The target was a WGR domain-containing protein from Bacillaceae, and the binder a nanobody, with each chain numbered sequentially from its first residue.

Target sequence: MKRFEQMELILLPIEQGLIKIYVYGFNSKGAWGRVYAELNESNISIKGYHRKKTIIKALSKLNEKLLNKADS
Starting nanobody, the first template: EVQLVESGGGLVQAGGSLRLSCAASGFTISNYDGYWYRQAPGKEREWVAAIYDDGDTEYADSVKGRFTISRDNSKNTVYLQMNSLKPEDTAVYYCNVERDKGFGIIEEYWGQGTQVTVSS

Co-folded model of the target and the binder:
Amino acid sequence: MKRFEQMELILLPIEQGLIKIYVYGFNSKGAWGRVYAELNESNISIKGYHRKKTIIKALSKLNEKLLNKADS
Amino acid sequence: EVQLVESGGGLVQAGGSLRLSCAASGFTISNYDGYWYRQAPGKEREWVAAIYDDGDTEYADSVKGRFTISRDNSKNTVYLQMNSLKPEDTAVYYCNVERDKGFGIIEEYWGQGTQVTVSS
Repeated sequence: MKRFEQMELILLPIEQGLIKIYVYGFNSKGAWGRVYAELNESNISIKGYHRKKTIIKALSKLNEKLLNKADS
Repeated sequence: EVQLVESGGGLVQAGGSLRLSCAASGFTISNYDGYWYRQAPGKEREWVAAIYDDGDTEYADSVKGRFTISRDNSKNTVYLQMNSLKPEDTAVYYCNVERDKGFGIIEEYWGQGTQVTVSS
């Protein structure tokens, strides 16, 4: 179940389209959070305990997924 | 049978050390992010440490510098090295692993917990 009232949406335009980054949690010190990142049909989800680091990891994993799909 | 089993807990004096193990059977732990949590009586379970599938680590502020999470994929095991233990570290410690299977599906497993008791 999503915690809608604590959700942040970050939009990151790139040449391939618009990356949508959904950030849930990280509401207090030590609290876990989750980041969903998507572009077109590709998506990734990762849990973490540091907001910025978790966003960066989600983008890195999404990029790896996109490169494996598109660079054939 | 899929199983996570924690071990290595026990009674230790303040200032001492313990190493917790979280052994996986029935699946390969290297594809998962690993986590340690702890829960003291009457308190909410709290996150302690994380090790991601790329080897990066994170720690709760209360344990940073004292605890080290690691993994040994050849033994299918995640570890928590606990040094400079304090009475406030007394808790049941739980191992958790998680991965994104894609399509919004999260696969996770929990161990049964291992008791750590730190006496003064």

The structures and effects described here are a model's predictions, plausible but never tested by experiment.

The first variant combined D54M in CDR2 with F103L in CDR3. Note that D54M with F103L was predicted to leave affinity for the target about as it was, so the template stayed in place. In the template, binder Asp54 formed a salt bridge with target Lys57. Met54 could not, and packed against target Glu64 instead. At position 103, Phe had only grazed target Asn43, whereas Leu103 made a hydrogen bond to it through its own backbone. Elsewhere, binder Thr57 lost its backbone hydrogen bond to target Lys53, and binder Glu58 no longer packed on target His50. The new contacts may roughly have offset the lost charge pair.

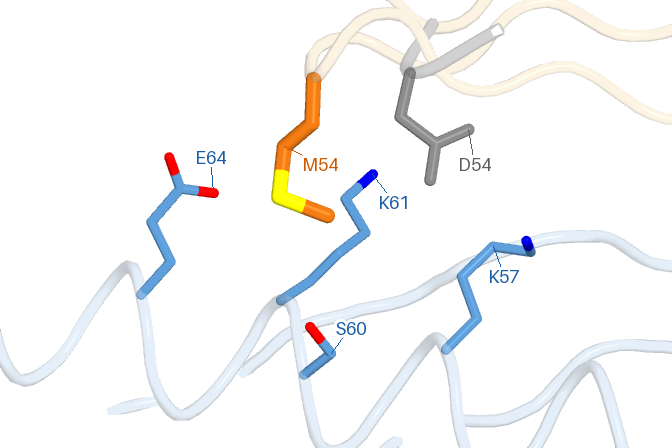
Close-up of D54M, with the old side chain in gray, the new one in orange and target residues, including Lys57 and Glu64, in blue. Throughout, dashed lines are the polar contacts of just the one model drawn; the discussion ignores those that don't recur across predictions.

The next variant carried D56L in CDR2 and D100E in CDR3. Following D56L and D100E, binding to the target was predicted to be reduced, and the template was kept. Asp56 had formed a salt bridge with target Lys57, while the side chain of Asp100 had hydrogen-bonded to the backbone of target Ser45. With both mutations in place, the model could not settle on a reliable placement, so no new contacts can be described. Leucine has no charge to offer a lysine, which may be part of the reason. Glutamate keeps the charge of aspartate but is longer, and its share of the loss is unknown.

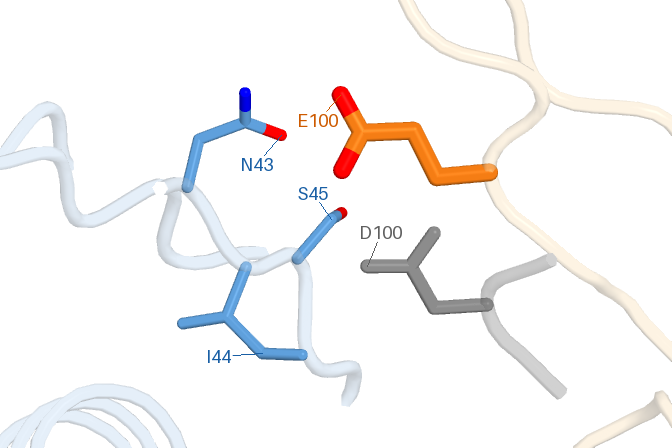
Close-up of D100E beside target residues Asn43, Ile44 and Ser45.

E58D in CDR2 was then paired with E98R in CDR3. Binding of this binder to the target, given E58D and E98R, was expected to drop, and the template was again retained. The side chain of Glu58 had hydrogen-bonded to the backbone of target Tyr49 and His50 and had packed on His50 and Lys53. Glu98 had formed salt bridges with target Arg34 and Lys47. The variant gave no dependable pose. A likely contributor is the reversed charge at position 98, which would set an arginine against two positively charged target residues. The effect of shortening Glu58 to Asp cannot be separated from it.

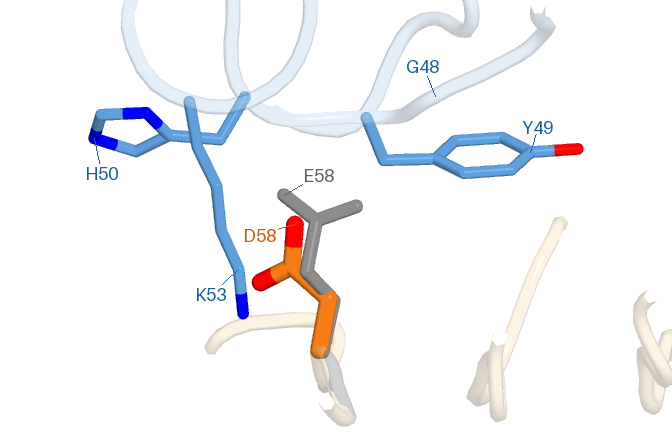
Close-up of E58D near target residues Tyr49, His50 and Lys53, with the variant laid onto the template's pose.

Another pair put Y35S in CDR1 together with E58W in CDR2. All told, the Y35S and E58W variant was predicted to bind the target more strongly, and it became the new template. Tyr35 had hydrogen-bonded to the backbone of target Lys47 and packed on Lys47 and Tyr49; Ser35 made only a slight contact with Tyr49. Trp58 gave up the hydrogen bonds of Glu58 but packed across target Gly48, Tyr49, Lys53, Thr54 and Lys57. Binder Asp100 also gained a salt bridge with target Lys65, and binder Phe103 a backbone hydrogen bond to target Asn43, while Thr57 lost its bond to Lys53. The broad aromatic surface of tryptophan probably helped, though no variant tested either mutation alone.

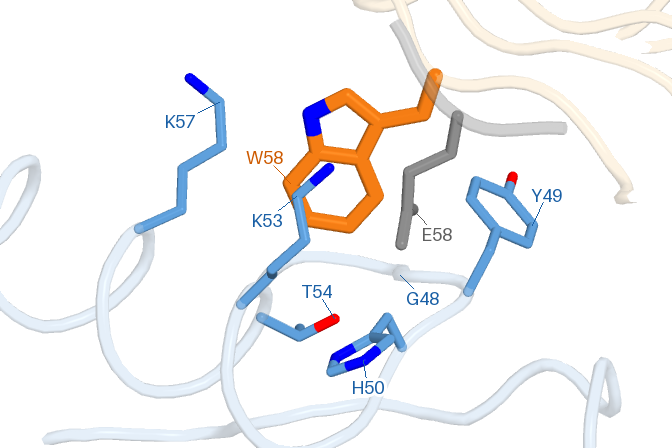
Close-up of E58W among target residues Gly48, Tyr49, Lys53, Thr54 and Lys57.

On this new template, a single mutation in CDR3, G102K, was tried. Following G102K, the target was predicted to be bound worse than by the template, which therefore stayed. Gly102 had lain lightly against target Asn43, and Lys102 found no lasting contact at all. Other contacts went too: Trp58 no longer packed on target Tyr49, Asn96 lost its hydrogen bond to target Lys47, and Asp100 stopped packing on target Ile44. A long, charged side chain in place of glycine may have disturbed the fit of the loop.

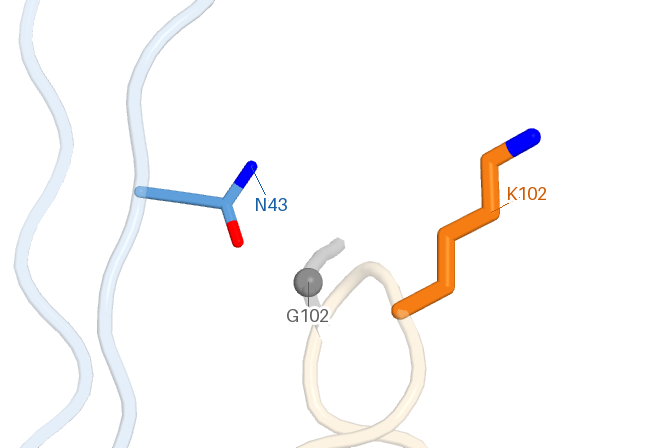
Close-up of G102K near target residue Asn43.

Two CDR2 mutations followed together, Y52R and D54M. Note that Y52R with D54M was predicted to weaken affinity for the target greatly, and the template did not change. The side chain of Tyr52 had hydrogen-bonded to the backbone of target Lys47, and its ring had packed on target Lys57, the same lysine that Asp54 held by a salt bridge. No trustworthy pose emerged for the variant. Adding a positive charge while removing a negative one, both close to Lys57, is a plausible cause. D54M had earlier come out level, but in a different template and alongside F103L, so this pair leaves its role open.

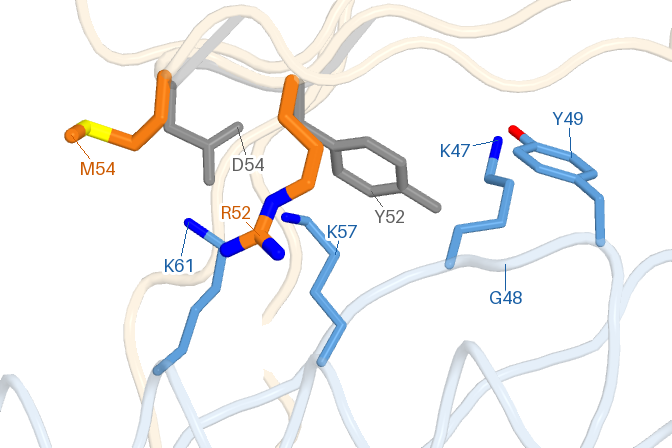
Close-up of Y52R and D54M near target residues Lys47, Lys57 and Lys61, with the variant laid onto the template's pose.

N96I replaced a polar residue of CDR3 with a greasy one. Following N96I, binding to the target was predicted to be greatly reduced, and the template was kept. Asn96 had hydrogen-bonded to target Lys47. The model found no convincing arrangement for the isoleucine variant. Isoleucine's side chain cannot form hydrogen bonds, so a polar partner near Lys47 was probably lost.

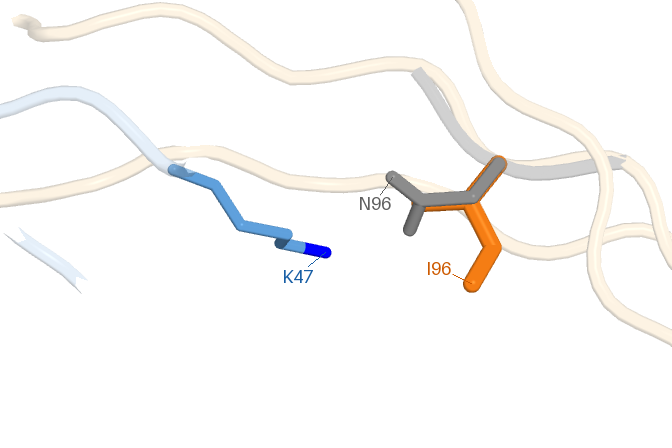
Close-up of N96I near target residue Lys47, with the variant laid onto the template's pose.

F103S, also in CDR3, was tested alone. Binding of this binder to the target, given F103S, was expected to drop, so the template remained. Phe103 had formed a backbone hydrogen bond to target Asn43. Ser103 lost it and merely brushed Asn43 and Lys65, and the salt bridge between binder Asp100 and target Lys65 disappeared as well. Serine is much smaller than phenylalanine, or than the leucine tried here earlier, and may have been too small to hold this part of the loop in place.

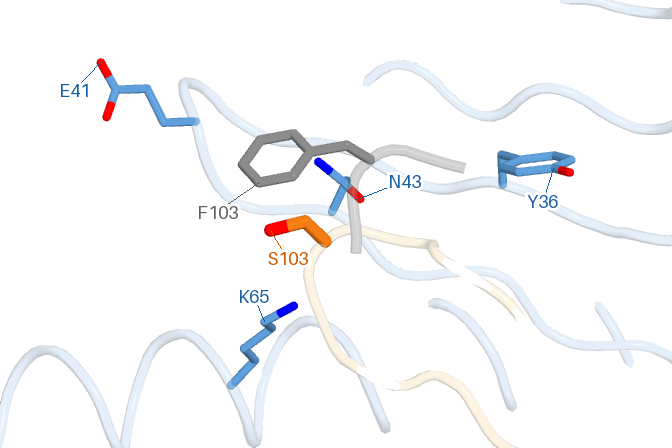
Close-up of F103S near target residues Asn43 and Lys65.

Y52R came next without its former companion. All told, the Y52R variant was predicted to bind the target much more weakly, and the template stood. The contacts at stake were again Tyr52's side-chain hydrogen bond to the backbone of target Lys47 and its packing on target Lys57, and again no reliable pose was found. This variant showed that arginine at position 52 was enough for a large predicted loss, with or without D54M. Like charges probably repelled each other, since both neighboring target residues are lysines.

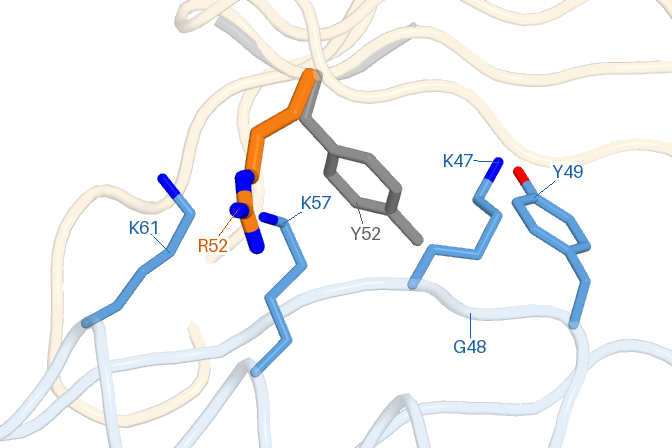
Close-up of Y52R alone near target residues Lys47 and Lys57, with the variant laid onto the template's pose.

A50F enlarged a small side chain in CDR2. Following A50F, the target was predicted to be bound better than by the template, and the variant took its place. Ala50 had packed on target Tyr49 alone, while Phe50 packed on both Lys47 and Tyr49. Binder Trp47 gained a hydrogen bond to target Tyr49, Tyr52 packed on Lys47 as well, and Asp56 packed on Lys57. In exchange, Asn96 lost its hydrogen bond to target Lys47, and Glu98 lost its salt bridge and packing there. The larger aromatic side chain likely outweighed those losses by covering more of the target.

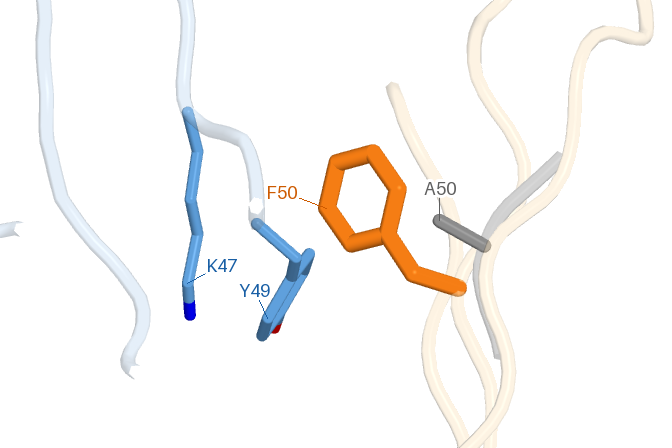
Close-up of A50F against target residues Lys47 and Tyr49.

The same position was then given a charge with F50R. Note that F50R was predicted to weaken affinity for the target greatly, and the phenylalanine was kept. The packing of Phe50 on target Lys47 and Tyr49 had no modelled replacement, because the variant yielded no steady pose. Arginine is also large, so size alone does not seem to be enough here. Its positive charge was probably unwelcome beside Lys47.

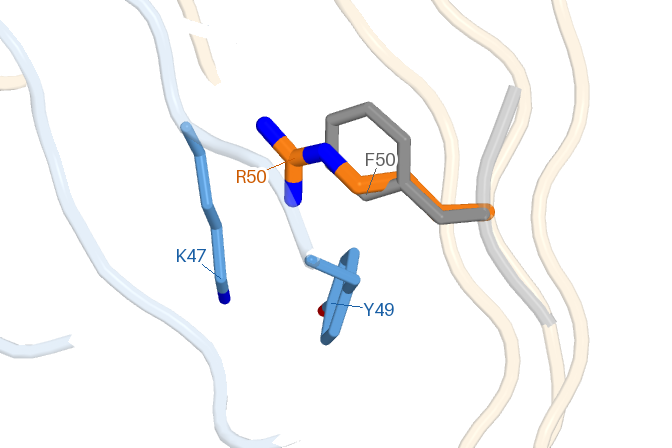
Close-up of F50R near target residues Lys47 and Tyr49, with the variant laid onto the template's pose.

Two CDR3 mutations, F103Y and I105R, were then combined. Following F103Y and I105R, binding to the target was predicted to be enhanced, and this variant became the template. Tyr103 kept both contacts of Phe103 with target Asn43, the backbone hydrogen bond and the packing. Neither Ile105 nor Arg105 held a lasting contact with the target. The visible gains were at binder Asp100, which now packed on target Ile44 and formed a salt bridge with target Lys65. Those gains may account for the improvement, but the contacts do not show which mutation brought them about.

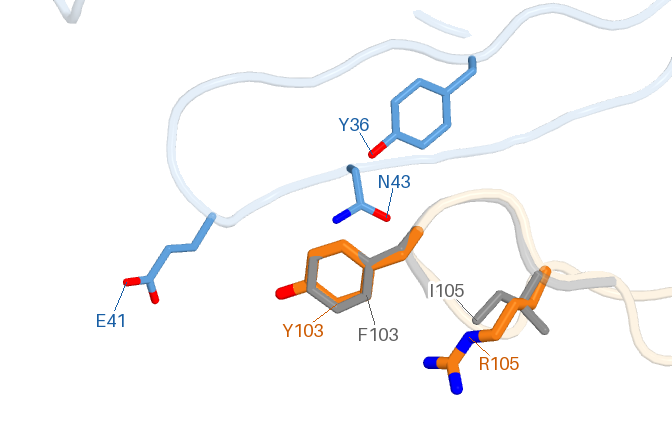
Close-up of F103Y and I105R near target residues Tyr36, Glu41 and Asn43.

Y52L returned to the CDR2 tyrosine. Binding of this binder to the target, given Y52L, was expected to drop sharply, and the template was retained. In this template, Tyr52 hydrogen-bonded through its side chain to the backbone of target Lys47 and packed on Lys47 and Lys57. With leucine, no credible pose was recovered. Leucine is greasy but has neither an aromatic ring nor a hydroxyl group, so it probably could not replace this mix of contacts.

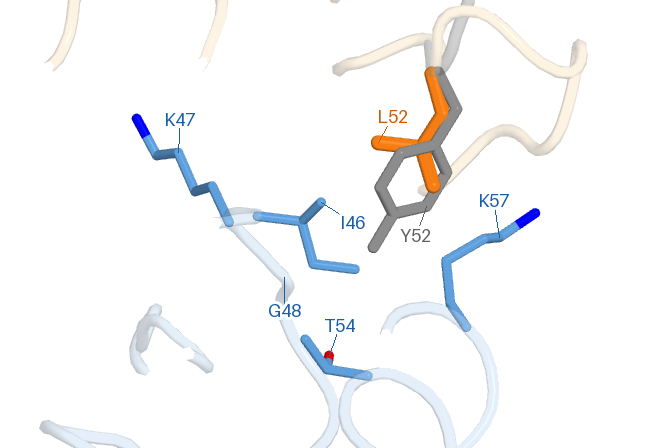
Close-up of Y52L near target residues Ile46, Lys47 and Lys57, with the variant laid onto the template's pose.

D53N removed a charge from CDR2 while barely changing the size of the side chain. All told, the D53N variant was predicted to bind the target about as strongly as the template, which was kept. Asp53 had formed a salt bridge with target Lys61, and Asn53 made a hydrogen bond to the same lysine. That polar contact may have been an adequate substitute for the charge pair.

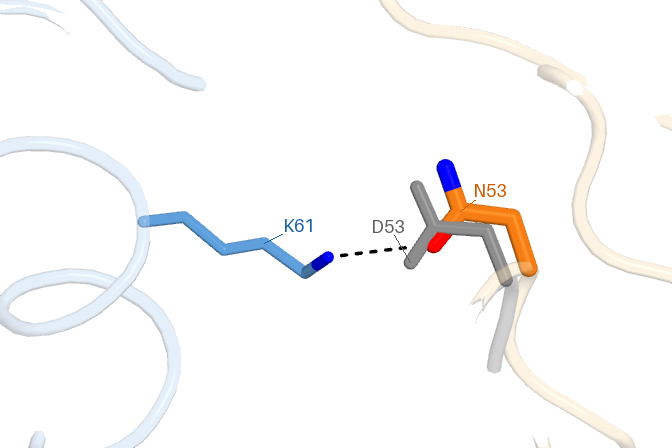
Close-up of D53N beside target residue Lys61.

Y52I and Y103K changed one residue in each of two loops. Following Y52I and Y103K, the target was predicted to be bound far worse than by the template, which stayed in place. The binder shifted on the target. Ile52 packed on target Ile46 and Lys47, and Lys103 left Asn43 to pack on target Tyr22 and Tyr36, with a backbone hydrogen bond to Tyr24. Binder Asp33 gained a salt bridge with target Arg34 and packing on Lys47, and Ser35 a hydrogen bond to Lys47. Lost were Tyr37's hydrogen bond to Lys47, Trp47's to Tyr49, and Phe50's packing on Tyr49. Isoleucine's side chain cannot make the hydrogen bond that Tyr52 made, which may have loosened the original placement, but the part played by Y103K is unresolved.

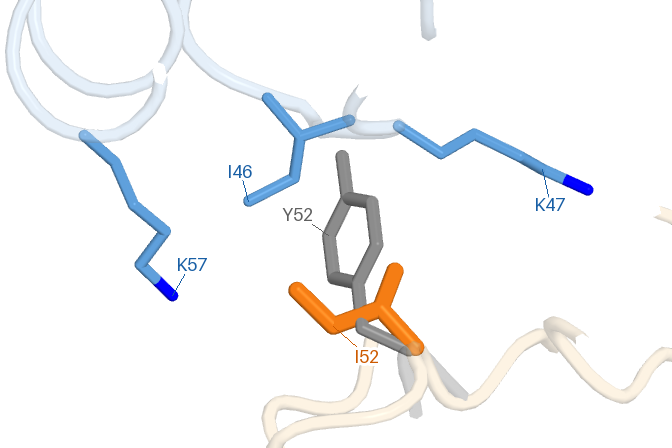
Close-up of Y52I near target residues Ile46, Lys47 and Lys57, with the template's binder laid onto the variant's pose.

F50Y and Y52D altered two neighboring parts of CDR2. Note that F50Y with Y52D was predicted to weaken affinity for the target greatly, and the template was unchanged. Phe50 had packed on target Lys47 and Tyr49, and Tyr52 had made its usual hydrogen bond and packing around Lys47 and Lys57. No firm pose was obtained. Aspartate carries the charge that should attract lysines, yet it lacks an aromatic ring, and that loss may have mattered more. Tyr50 would have kept a ring, but its own effect was not isolated.

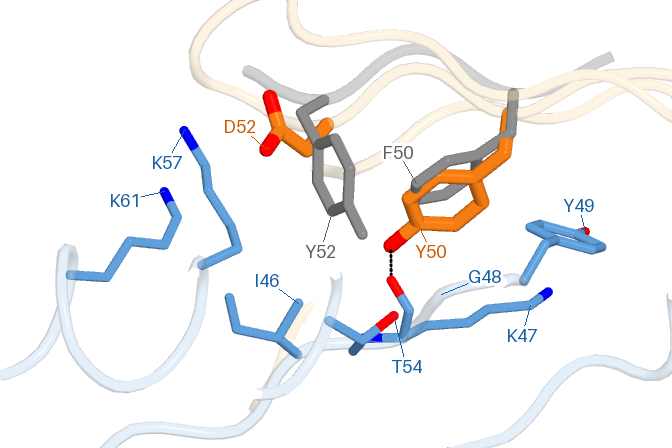
Close-up of Y52D and F50Y near target residues Lys47, Tyr49 and Lys57.

E98R was tried again in CDR3, now with G104R. Following E98R and G104R, binding to the target was predicted to be greatly reduced, and the template was kept. Glu98 had formed a salt bridge with target Arg34, and Gly104 had lightly touched target Tyr36 and Ser45. The model offered no reliable pose. An arginine at position 98 would probably repel Arg34, although the bulk and charge added at position 104 could also have contributed.

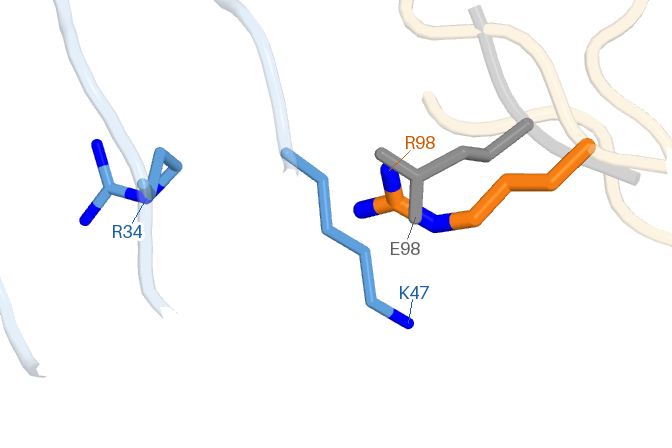
Close-up of E98R near target residues Arg34 and Lys47.

D53E and D56G were made together in CDR2. Binding of this binder to the target, given D53E and D56G, was expected to drop sharply, so the template was not replaced. Glu53 preserved the salt bridge with target Lys61. Gly56 had no lasting contact, and the salt bridge of Asp56 with target Lys57 was gone. Binder Glu98 regained a salt bridge with target Lys47, but Asp100 lost its own with Lys65, and Tyr103 no longer packed on Asn43. Glycine has no side chain with which to meet Lys57, a plausible source of the loss, though the two mutations were not tested apart.

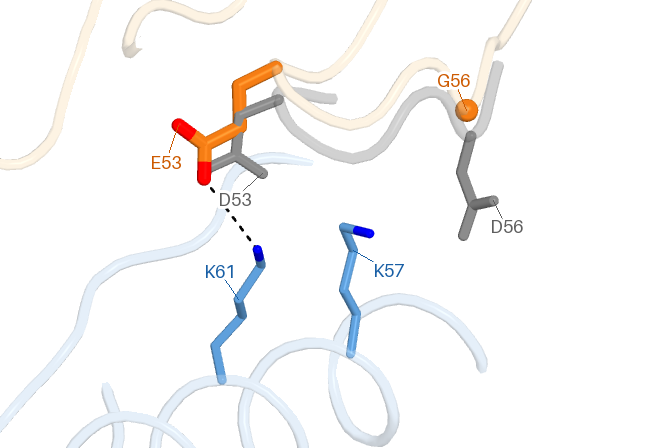
Close-up of D53E and D56G near target residues Lys57 and Lys61.

The best design overall was the template that carried Y35S, A50F, E58W, F103Y and I105R. It was predicted to bind far more strongly than the starting nanobody, with moderate confidence in its modelled interface.

Final design: EVQLVESGGGLVQAGGSLRLSCAASGFTISNYDGSWYRQAPGKEREWVAFIYDDGDTWYADSVKGRFTISRDNSKNTVYLQMNSLKPEDTAVYYCNVERDKGYGRIEEYWGQGTQVTVSS

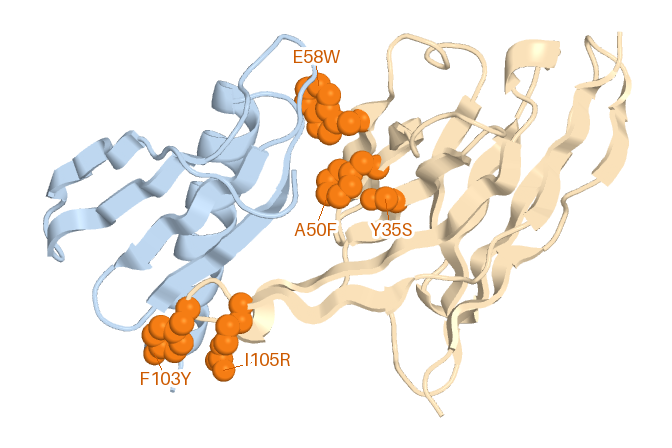
The whole modelled complex, with the target in pale blue, the binder in pale orange and the side chains that differ from the start as orange spheres.

Taken together, the predictions favor a binder that lays aromatic side chains over target Lys47 and Tyr49 and surrounds them with acids facing the target's many lysines. Position 52 looked the least forgiving. Tyrosine combined a hydrogen bond with packing, and arginine or leucine alone brought a large predicted loss, as did isoleucine and aspartate in company with other mutations. Position 50 favored phenylalanine over alanine and, by a wide margin, over arginine. Tryptophan at position 58 appeared in an improved variant and packed on target Tyr49, His50 and Lys53 in the final model, but it arrived together with Y35S.

Among the charged positions, 53 accepted either aspartate or asparagine opposite target Lys61. Acids at 54 and 56 faced Lys57. Methionine at 54 was tolerated once, beside F103L, and both replacements of Asp56 fared worse, though always with a second mutation. Glu98 suited target Arg34, and arginine there went with a loss both times, again never alone. Asp100 reached target Ser45 and Lys65, and its one replacement, glutamate, was also part of a pair.

In the rest of CDR3, position 103 seems to want a sizeable side chain near target Asn43, since serine alone was predicted to be worse. Gly102 is best left small, and Asn96 best left polar, even though its hydrogen bond to Lys47 is absent from the final model. Above all, the predictions advise against placing new positive charge next to target Arg34, Lys47 or Lys57, and against trading the tyrosine at position 52 for a side chain that only packs or only carries charge.